The target is a Cro/C1-type helix-turn-helix domain protein from unclassified Caudoviricetes.

Target sequence, possibly a single domain: MKSNKMNIPVSINVCCAKHGKSKKEFAEFLGIKSQTLSNWLGGRTKPNIFQLEMMAAFFEMTIDEFIKIGA

Starting nanobody, numbered sequentially: QVQLQESGGGSVQAGGSLKLSCAASGRTISEFILGWFRQAPGQDREFVATIRPSGKTYYADSVKGRFTISRDNAKNTGYLQMNSLKPEDTAVYYCAALEEEDEEDDDDESYWGQGTQVTVSS

Backbone model:
Amino acid sequence: MKSNKMNIPVSINVCCAKHGKSKKEFAEFLGIKSQTLSNWLGGRTKPNIFQLEMMAAFFEMTIDEFIKIGA
Amino acid sequence: QVQLQESGGGSVQAGGSLKLSCAASGRTISEFILGWFRQAPGQDREFVATIRPSGKTYYADSVKGRFTISRDNAKNTGYLQMNSLKPEDTAVYYCAALEEEDEEDDDDESYWGQGTQVTVSS
Repeated sequence: MKSNKMNIPVSINVCCAKHGKSKKEFAEFLGIKSQTLSNWLGGRTKPNIFQLEMMAAFFEMTIDEFIKIGA
Repeated sequence: QVQLQESGGGSVQAGGSLKLSCAASGRTISEFILGWFRQAPGQDREFVATIRPSGKTYYADSVKGRFTISRDNAKNTGYLQMNSLKPEDTAVYYCAALEEEDEEDDDDESYWGQGTQVTVSS
């Protein structure tokens, strides 16, 4: 995971919009609070590898595909 | 500090069943999200199943209806029951645990086991 080049916020936003998923649905699937998601989207904290795998699973893609969307 | 040890892997004929165990030590994992992932040679690691402390479960589409994730908090152990196994299920299976957030935490830690081999012959 690349924090200074990390576009995980972009990957999340684009994938939620593209797949018709709300941020609430996303957070519920990952088992995270809204504060955690807000911190990721604002760049204050970074998800770990377990969480990235779960994000990719939610959007039915590989972790490499997911990361590339925000790159 | 949490240590995870998988067991129950092995070889089985297509259509068979295996039950994997993920024994945790160091800390009680009752408030952790548990997950199973797998990796076949030359492929990316793939999500298989997860169970939250609430008991809510999620599965990859490729295993829905065949695999069941569960946990026994009294034994500090997670399980993956695998039925109707296919050659495509052949992989090293990893157990993982993530502490479910109680409060904001900048350094969330995940823990991973060493993996257990599952081989399904046609």

All structures, and all gains, losses and ties in binding, are computed rather than measured.

In the starting nanobody, the first reference, CDR2 Arg52 hydrogen-bonds to the backbone of target Glu28 and rests against Gly31, while CDR3 Ala96 contacts target Phe50. Is p.Arg52Glu/p.Ala96Leu likely to gain or lose affinity?

Result: Likely to lose affinity. No reliable complex emerges. Glutamate cannot donate arginine's hydrogen bond, which may matter, but the two replacements are not separated.

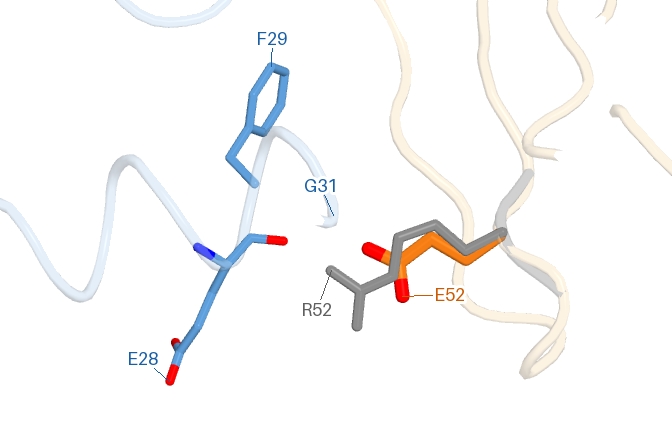
The p.Arg52Glu replacement on the reference pose near target Glu28, Phe29 and Gly31, with the old side chain gray, the new orange and target residues blue. Dashes in these pictures mark polar contacts in a single prediction; the discussion ignores those that don't recur across predictions.

In CDR3, Glu104 has no lasting contact and Glu109 grazes target Asn48. In which direction does p.Glu104Asp/p.Glu109Lys push predicted binding?

Result: Upward in the prediction, making this the reference. Asp104 hydrogen-bonds to target Asn39, while Lys109 remains marginal. Binder Asp106 gains a bond to the target's Lys46 backbone, and binder Glu101 leaves target Thr36. The shorter acid may fit better, though either replacement could be responsible.

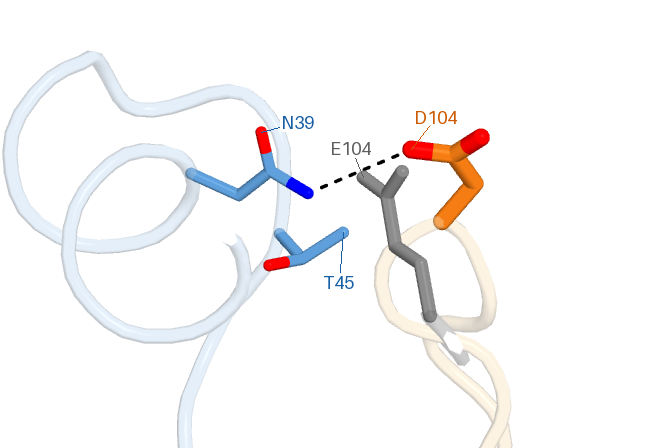
The p.Glu104Asp replacement near target Asn39 and Thr45, with the old binder on the new pose.

CDR1 Ile33 lies against target Phe50, and CDR3 Glu100 brushes target Lys33. How would you characterise modelled binding after p.Ile33Val/p.Glu100Asp?

Result: Impaired binding is predicted. Val33 contacts target Gly31 and Phe50, while Asp100 meets target Ile32 and bonds to the Lys33 backbone. Binder Asp106 loses its bond to target Lys46, which may offset these gains.

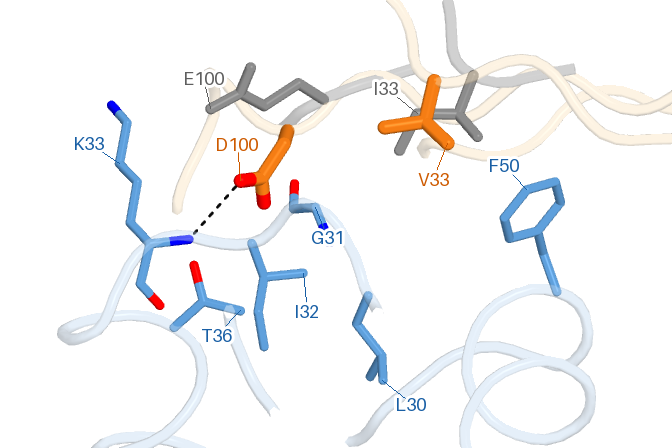
The p.Ile33Val/p.Glu100Asp replacements near target Gly31, Ile32, Lys33 and Phe50.

Binder Arg52 now bonds to the backbone of target Glu28 and Phe29, and binder Glu100 skims target Lys33. Is p.Arg52Gln/p.Glu100Ala likely to gain or lose affinity?

Result: Likely to lose a great deal. The model finds no dependable pose. Removing an acid near a lysine could hurt, but this variant alone cannot assign the cause.

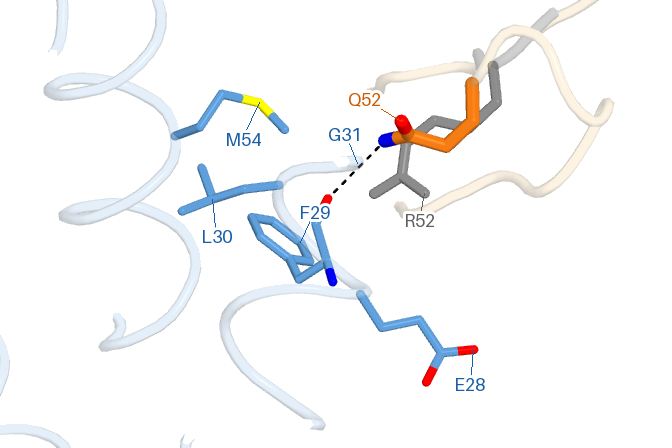
The p.Arg52Gln replacement near target Glu28, Phe29 and Gly31.

Binder Ala96 touches target Phe50, and CDR3 Asp108 hydrogen-bonds to target Asn48. Which way does p.Ala96Ile/p.Asp108Asn move predicted binding?

Result: Nowhere much in the model, so the reference stays. The pose shifts, leaving Ile96 scarcely touching Phe50, while Asn108 bonds to target Gln51 and the Leu30 and Gly31 backbone. Binder Phe47 and Thr50 give up target Met54 as binder Phe37 reaches it. Gains and losses seem to cancel.

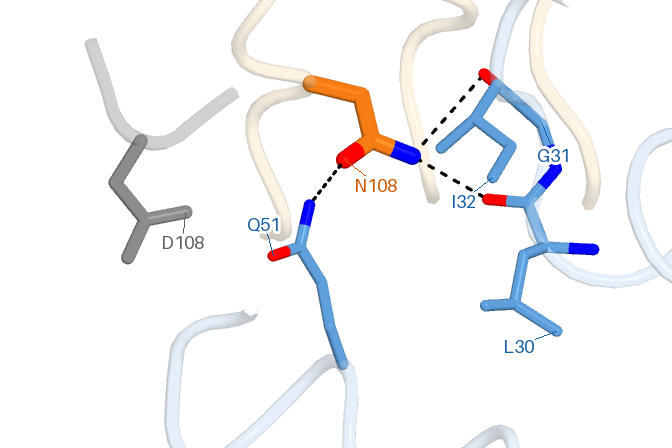
The p.Asp108Asn replacement near target Leu30, Gly31 and Gln51, with the old binder on the new pose.

Binder Arg52 still holds the backbone of target Glu28 and Phe29. What binding outcome do you expect from p.Arg52Gln alone?

Result: Improved binding is predicted, and this becomes the reference. Gln52 keeps both bonds, and binder Ile33 adds contact with target Gly31. A compact, neutral donor apparently suits these helix-end carbonyls. This also implicates p.Glu100Ala in the earlier loss, at least alongside Gln52.

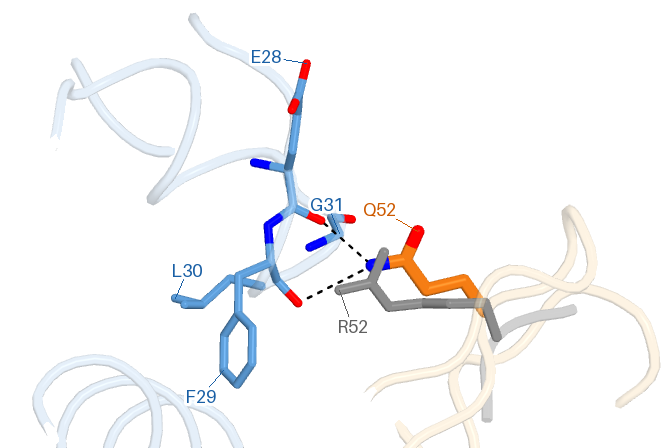
The p.Arg52Gln replacement beside target Glu28, Phe29, Leu30 and Gly31.

CDR3 Glu101 makes only glancing contact with target Lys33. Is p.Glu101Val likely to gain or lose affinity?

Result: Likely to lose affinity. Val101 finds no consistent partner. The contacts explain little, though a branched hydrophobic side chain may suit this polar loop poorly.

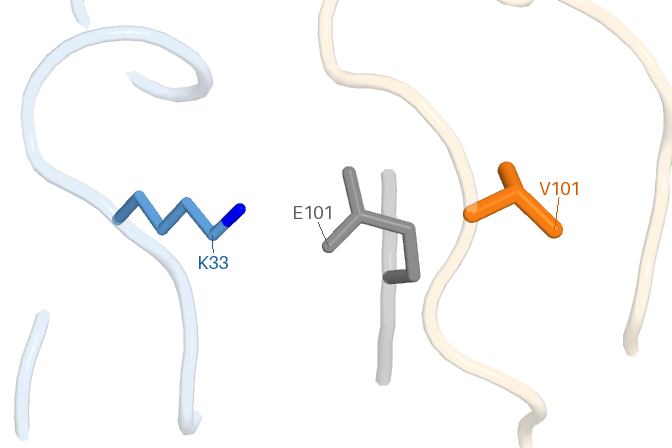
The p.Glu101Val replacement near target Lys33.

In CDR3, Ala97 grazes target Phe50 and Ser110 sits against it. In which direction does p.Ala97Trp/p.Ser110Asn push predicted binding?

Result: Sharply downward in the model, with no credible pose. Tryptophan may crowd the surroundings of Phe50, although Asn110 could contribute.

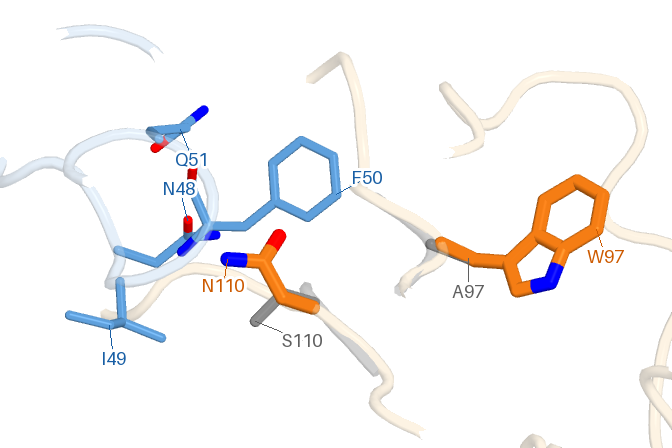
The p.Ala97Trp/p.Ser110Asn replacements on the reference pose, near target Asn48, Ile49 and Phe50.

Binder Ile33 contacts target Gly31 and Phe50, and binder Ser110 also meets Phe50. How would you characterise modelled binding after p.Ile33Glu/p.Ser110Pro?

Result: Roughly unchanged binding is predicted, and the reference stays. The nanobody docks differently, with Glu33 bonding to target Asn13 and Pro110 against target Ala17. The tie therefore does not show that the original site tolerates either replacement.

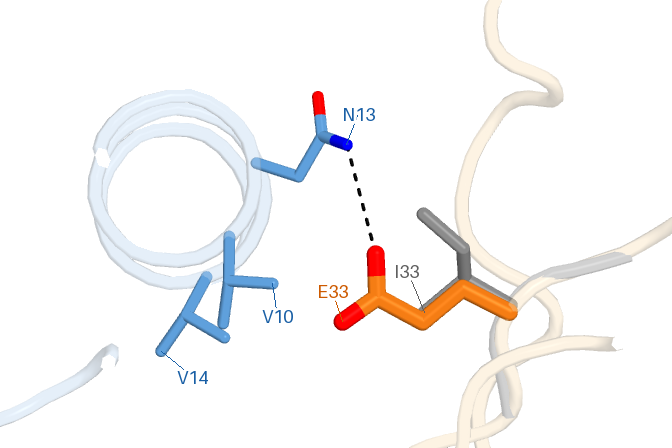
The p.Ile33Glu replacement near target Val10, Asn13 and Val14, with the old binder on the new pose.

Binder Ala97 and Lys109 lightly touch target Phe50 and Asn48, respectively. Is p.Ala97Asn/p.Lys109Ile likely to gain or lose affinity?

Result: Likely to lose heavily, with no trustworthy complex. Both variants enlarging Ala97 fare badly, suggesting limited room, but each carries a second replacement.

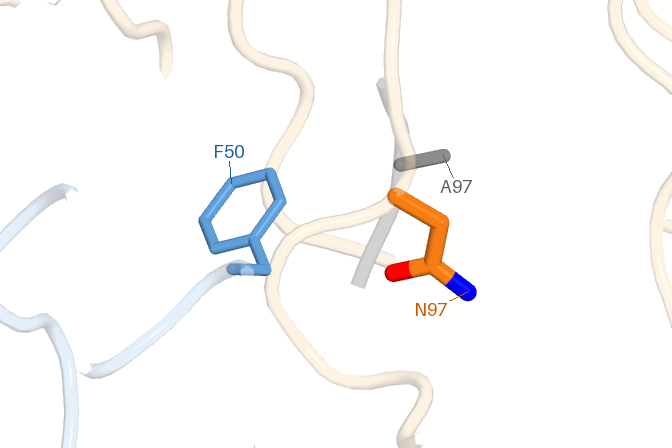
The p.Ala97Asn replacement on the reference pose, near target Phe50.

Binder Asp104 hydrogen-bonds to target Asn39, and binder Ser110 rests on target Phe50. Which way does p.Asp104Gln/p.Ser110Gly move predicted binding?

Result: Far downward in the prediction, and the docking is uncertain. Glutamine may disturb the Asn39 bond, or glycine may loosen CDR3 beside Phe50.

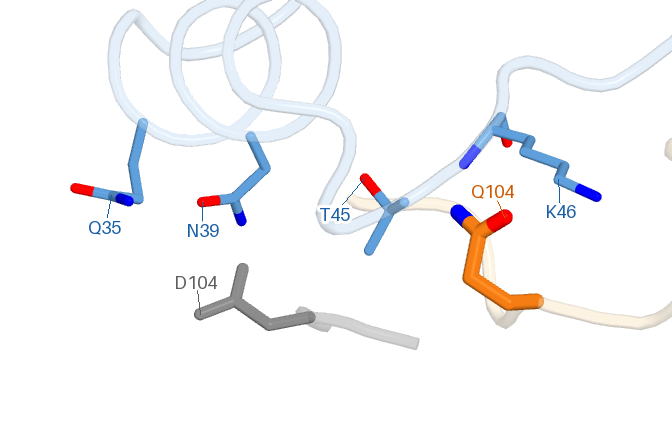
The p.Asp104Gln replacement on the reference pose, near target Asn39, Thr45 and Lys46.

CDR1 Gly35 just reaches target Phe50, and CDR3 Asp105 brushes target Thr45. What binding outcome do you expect from p.Gly35Asn/p.Asp105Asn?

Result: Severely impaired binding is predicted, without a settled pose. A side chain at binder position 35 may intrude on the hydrophobic contact, though the lost charge at 105 could also matter.

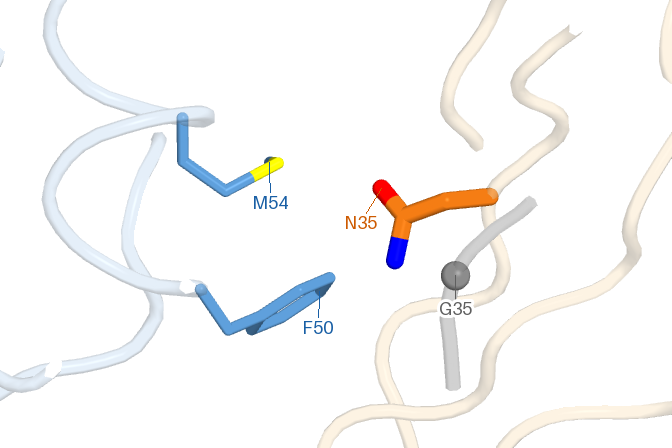
The p.Gly35Asn replacement near target Phe50 and Met54.

Binder Lys109 skims target Asn48, and binder Ser110 contacts target Phe50. Is p.Lys109Asn/p.Ser110Lys likely to gain or lose affinity?

Result: Likely to lose substantially. No convincing complex forms. Lysine may be too long or unfavourably charged for the start of the target's Ile49 helix, but its effect is not isolated.

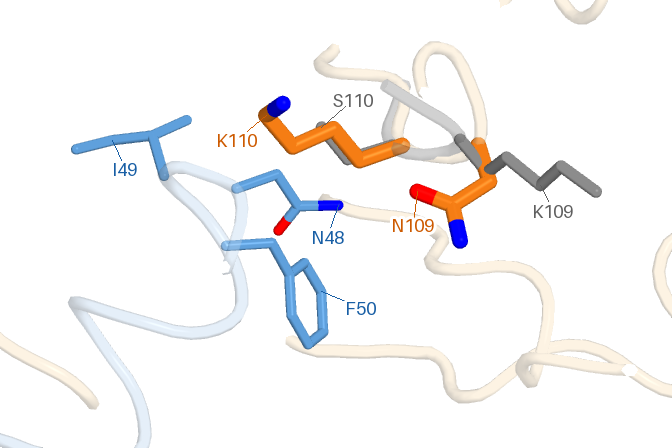
The p.Lys109Asn/p.Ser110Lys replacements on the reference pose, near target Asn48, Ile49 and Phe50.

Binder Gly35 and Glu100 lie at the margins of target Phe50 and Gly31, respectively. In which direction does p.Gly35Pro/p.Glu100Lys push predicted binding?

Result: Steeply downward in the model. In a shifted pose, Pro35 meets target Met54 and Lys100 meets Gly31. Binder Ile33 loses Gly31 and Phe50, and binder Phe47 loses Met54. New contacts apparently fail to make up for that packing, and either replacement could be the cause.

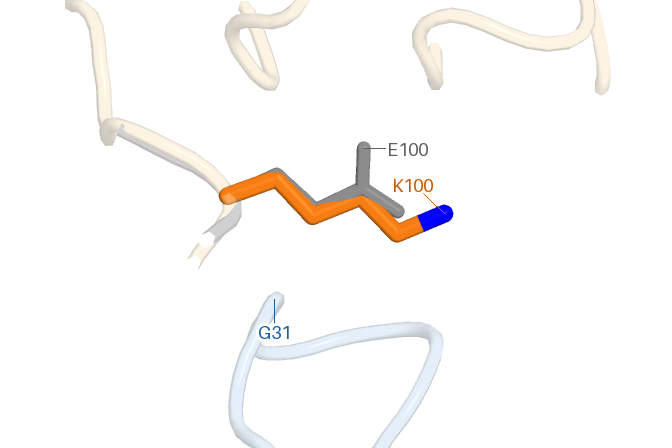
The p.Glu100Lys replacement near target Gly31, with the old binder on the new pose.

Binder Ile33 lies against target Gly31 and Phe50, while binder Gln52 bonds to the target's Glu28 and Phe29 backbone. How would you characterise modelled binding after p.Ile33Thr/p.Gln52Arg?

Result: Impaired binding is predicted. Thr33 keeps only Phe50, and Arg52 bonds to the backbone of target Phe29 and Leu30. Binder Phe47 loses Phe29, and binder Asp108 loses target Asn48. This fits the earlier preference for glutamine, though threonine may add to the loss.

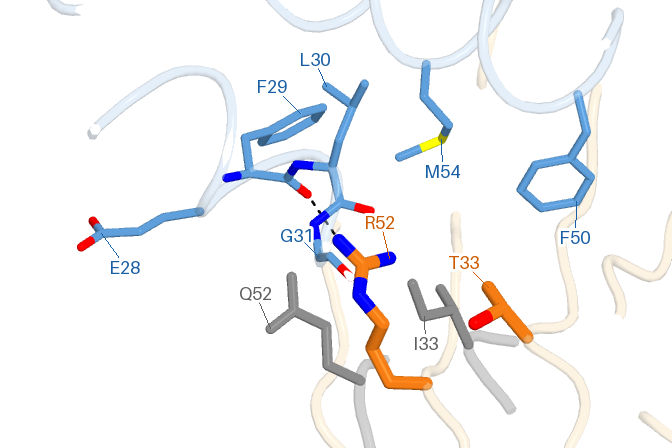
The p.Ile33Thr/p.Gln52Arg replacements near target Glu28 through Gly31 and Phe50.

Binder Glu101 grazes target Lys33, and binder Ser110 sits against target Phe50. Is p.Glu101Ser/p.Ser110Asp likely to gain or lose affinity?

Result: Likely to gain greatly, making this the reference. Asp110 contacts target Asn48 and Phe50 and hydrogen-bonds to the Ile49 and Phe50 backbone. Its carboxylate plausibly caps the helix start, where free amide groups favour negative charge. Ser101 has no stable contact but could help indirectly. Binder Phe37, Tyr58 and Glu100 gain contacts with target Met54, Glu28 and Lys33, respectively, while binder Asp106 and Asp108 lose bonds to target Lys46 and Asn48.

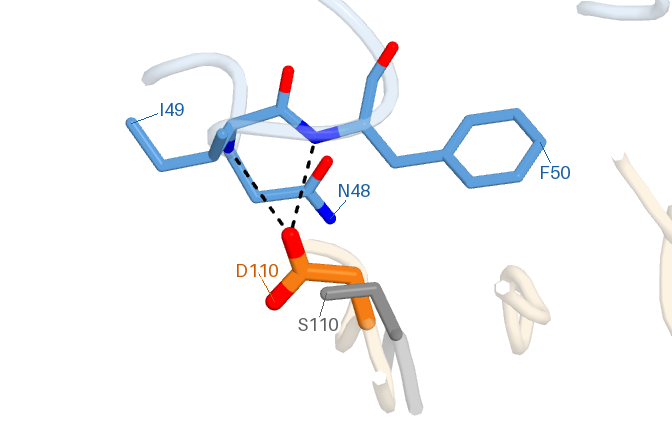
The p.Ser110Asp replacement beside target Asn48, Ile49 and Phe50.

Binder Asp104 makes a backbone hydrogen bond with target Asn39. Which way does p.Asp104Pro move predicted binding?

Result: Strongly downward in the prediction, leaving no reliable pose. Proline lacks a backbone amide hydrogen and restricts the loop, so it probably disrupts the Asn39 contact.

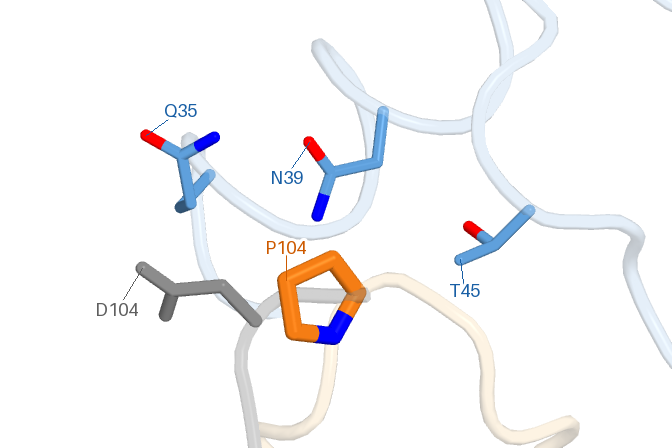
The p.Asp104Pro replacement near target Gln35, Asn39 and Thr45.

CDR3 Leu98 nestles against target Phe50 and Gln51. What binding outcome do you expect from p.Leu98Val?

Result: Essentially unchanged binding is predicted, and the reference stays. Val98 keeps both contacts, so a smaller aliphatic side chain seems sufficient.

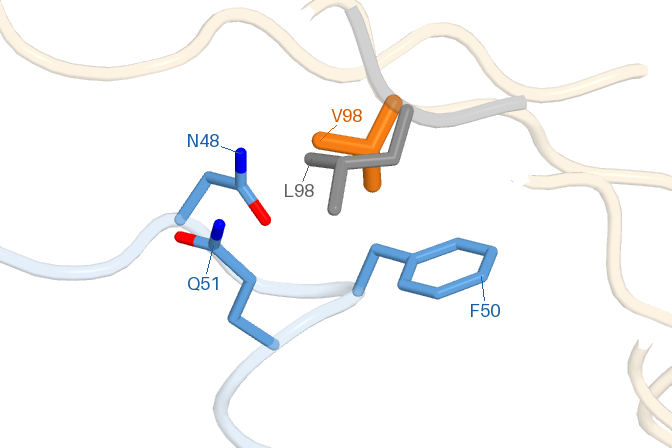
The p.Leu98Val replacement near target Asn48, Phe50 and Gln51.

The best design carries p.Arg52Gln/p.Glu101Ser/p.Glu104Asp/p.Glu109Lys/p.Ser110Asp. It is predicted to bind far better than the starting nanobody, with a confidently modelled interface.

Final sequence: QVQLQESGGGSVQAGGSLKLSCAASGRTISEFILGWFRQAPGQDREFVATIQPSGKTYYADSVKGRFTISRDNAKNTGYLQMNSLKPEDTAVYYCAALEESDEDDDDDKDYWGQGTQVTVSS

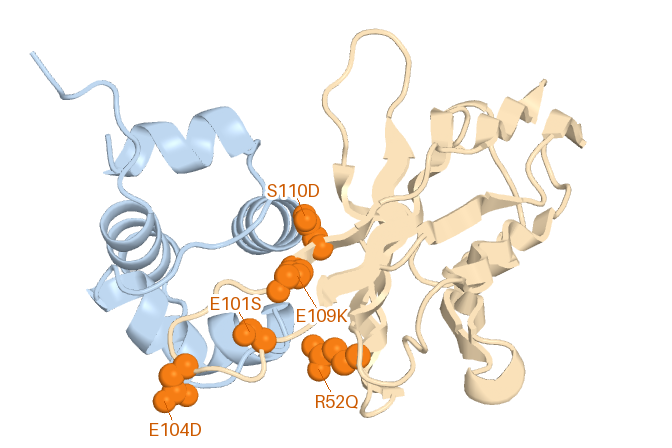
The final complex, with the target pale blue, the binder pale orange and side chains differing from the start as orange spheres.

The predictions favour a hydrophobic centre, with binder Ile33, Phe37, Ala96, Leu98 and Trp112 around target Phe50, and binder Phe37, Phe47 and Thr50 against target Met54. Valine also serves at binder position 98.

Around that centre, they favour polar groups matched to the target's backbone: binder Gln52 and Tyr58 at the target's Glu28–Phe29 helix end, and binder Asp110 at the Ile49–Phe50 helix start, although Asp110 was only tested together with Ser101. Binder Asp104 holds target Asn39. Binder Glu100 and Asp107 form salt bridges with target Lys33 and Lys46, as binder Arg45 does with target Glu53.

In the binder, the predictions disfavour arginine in place of Gln52, valine at 101 and proline at 104. Paired replacements also caution, less firmly, against enlarging Gly35 or Ala97, removing the acid at 100, or placing lysine or glycine at 110.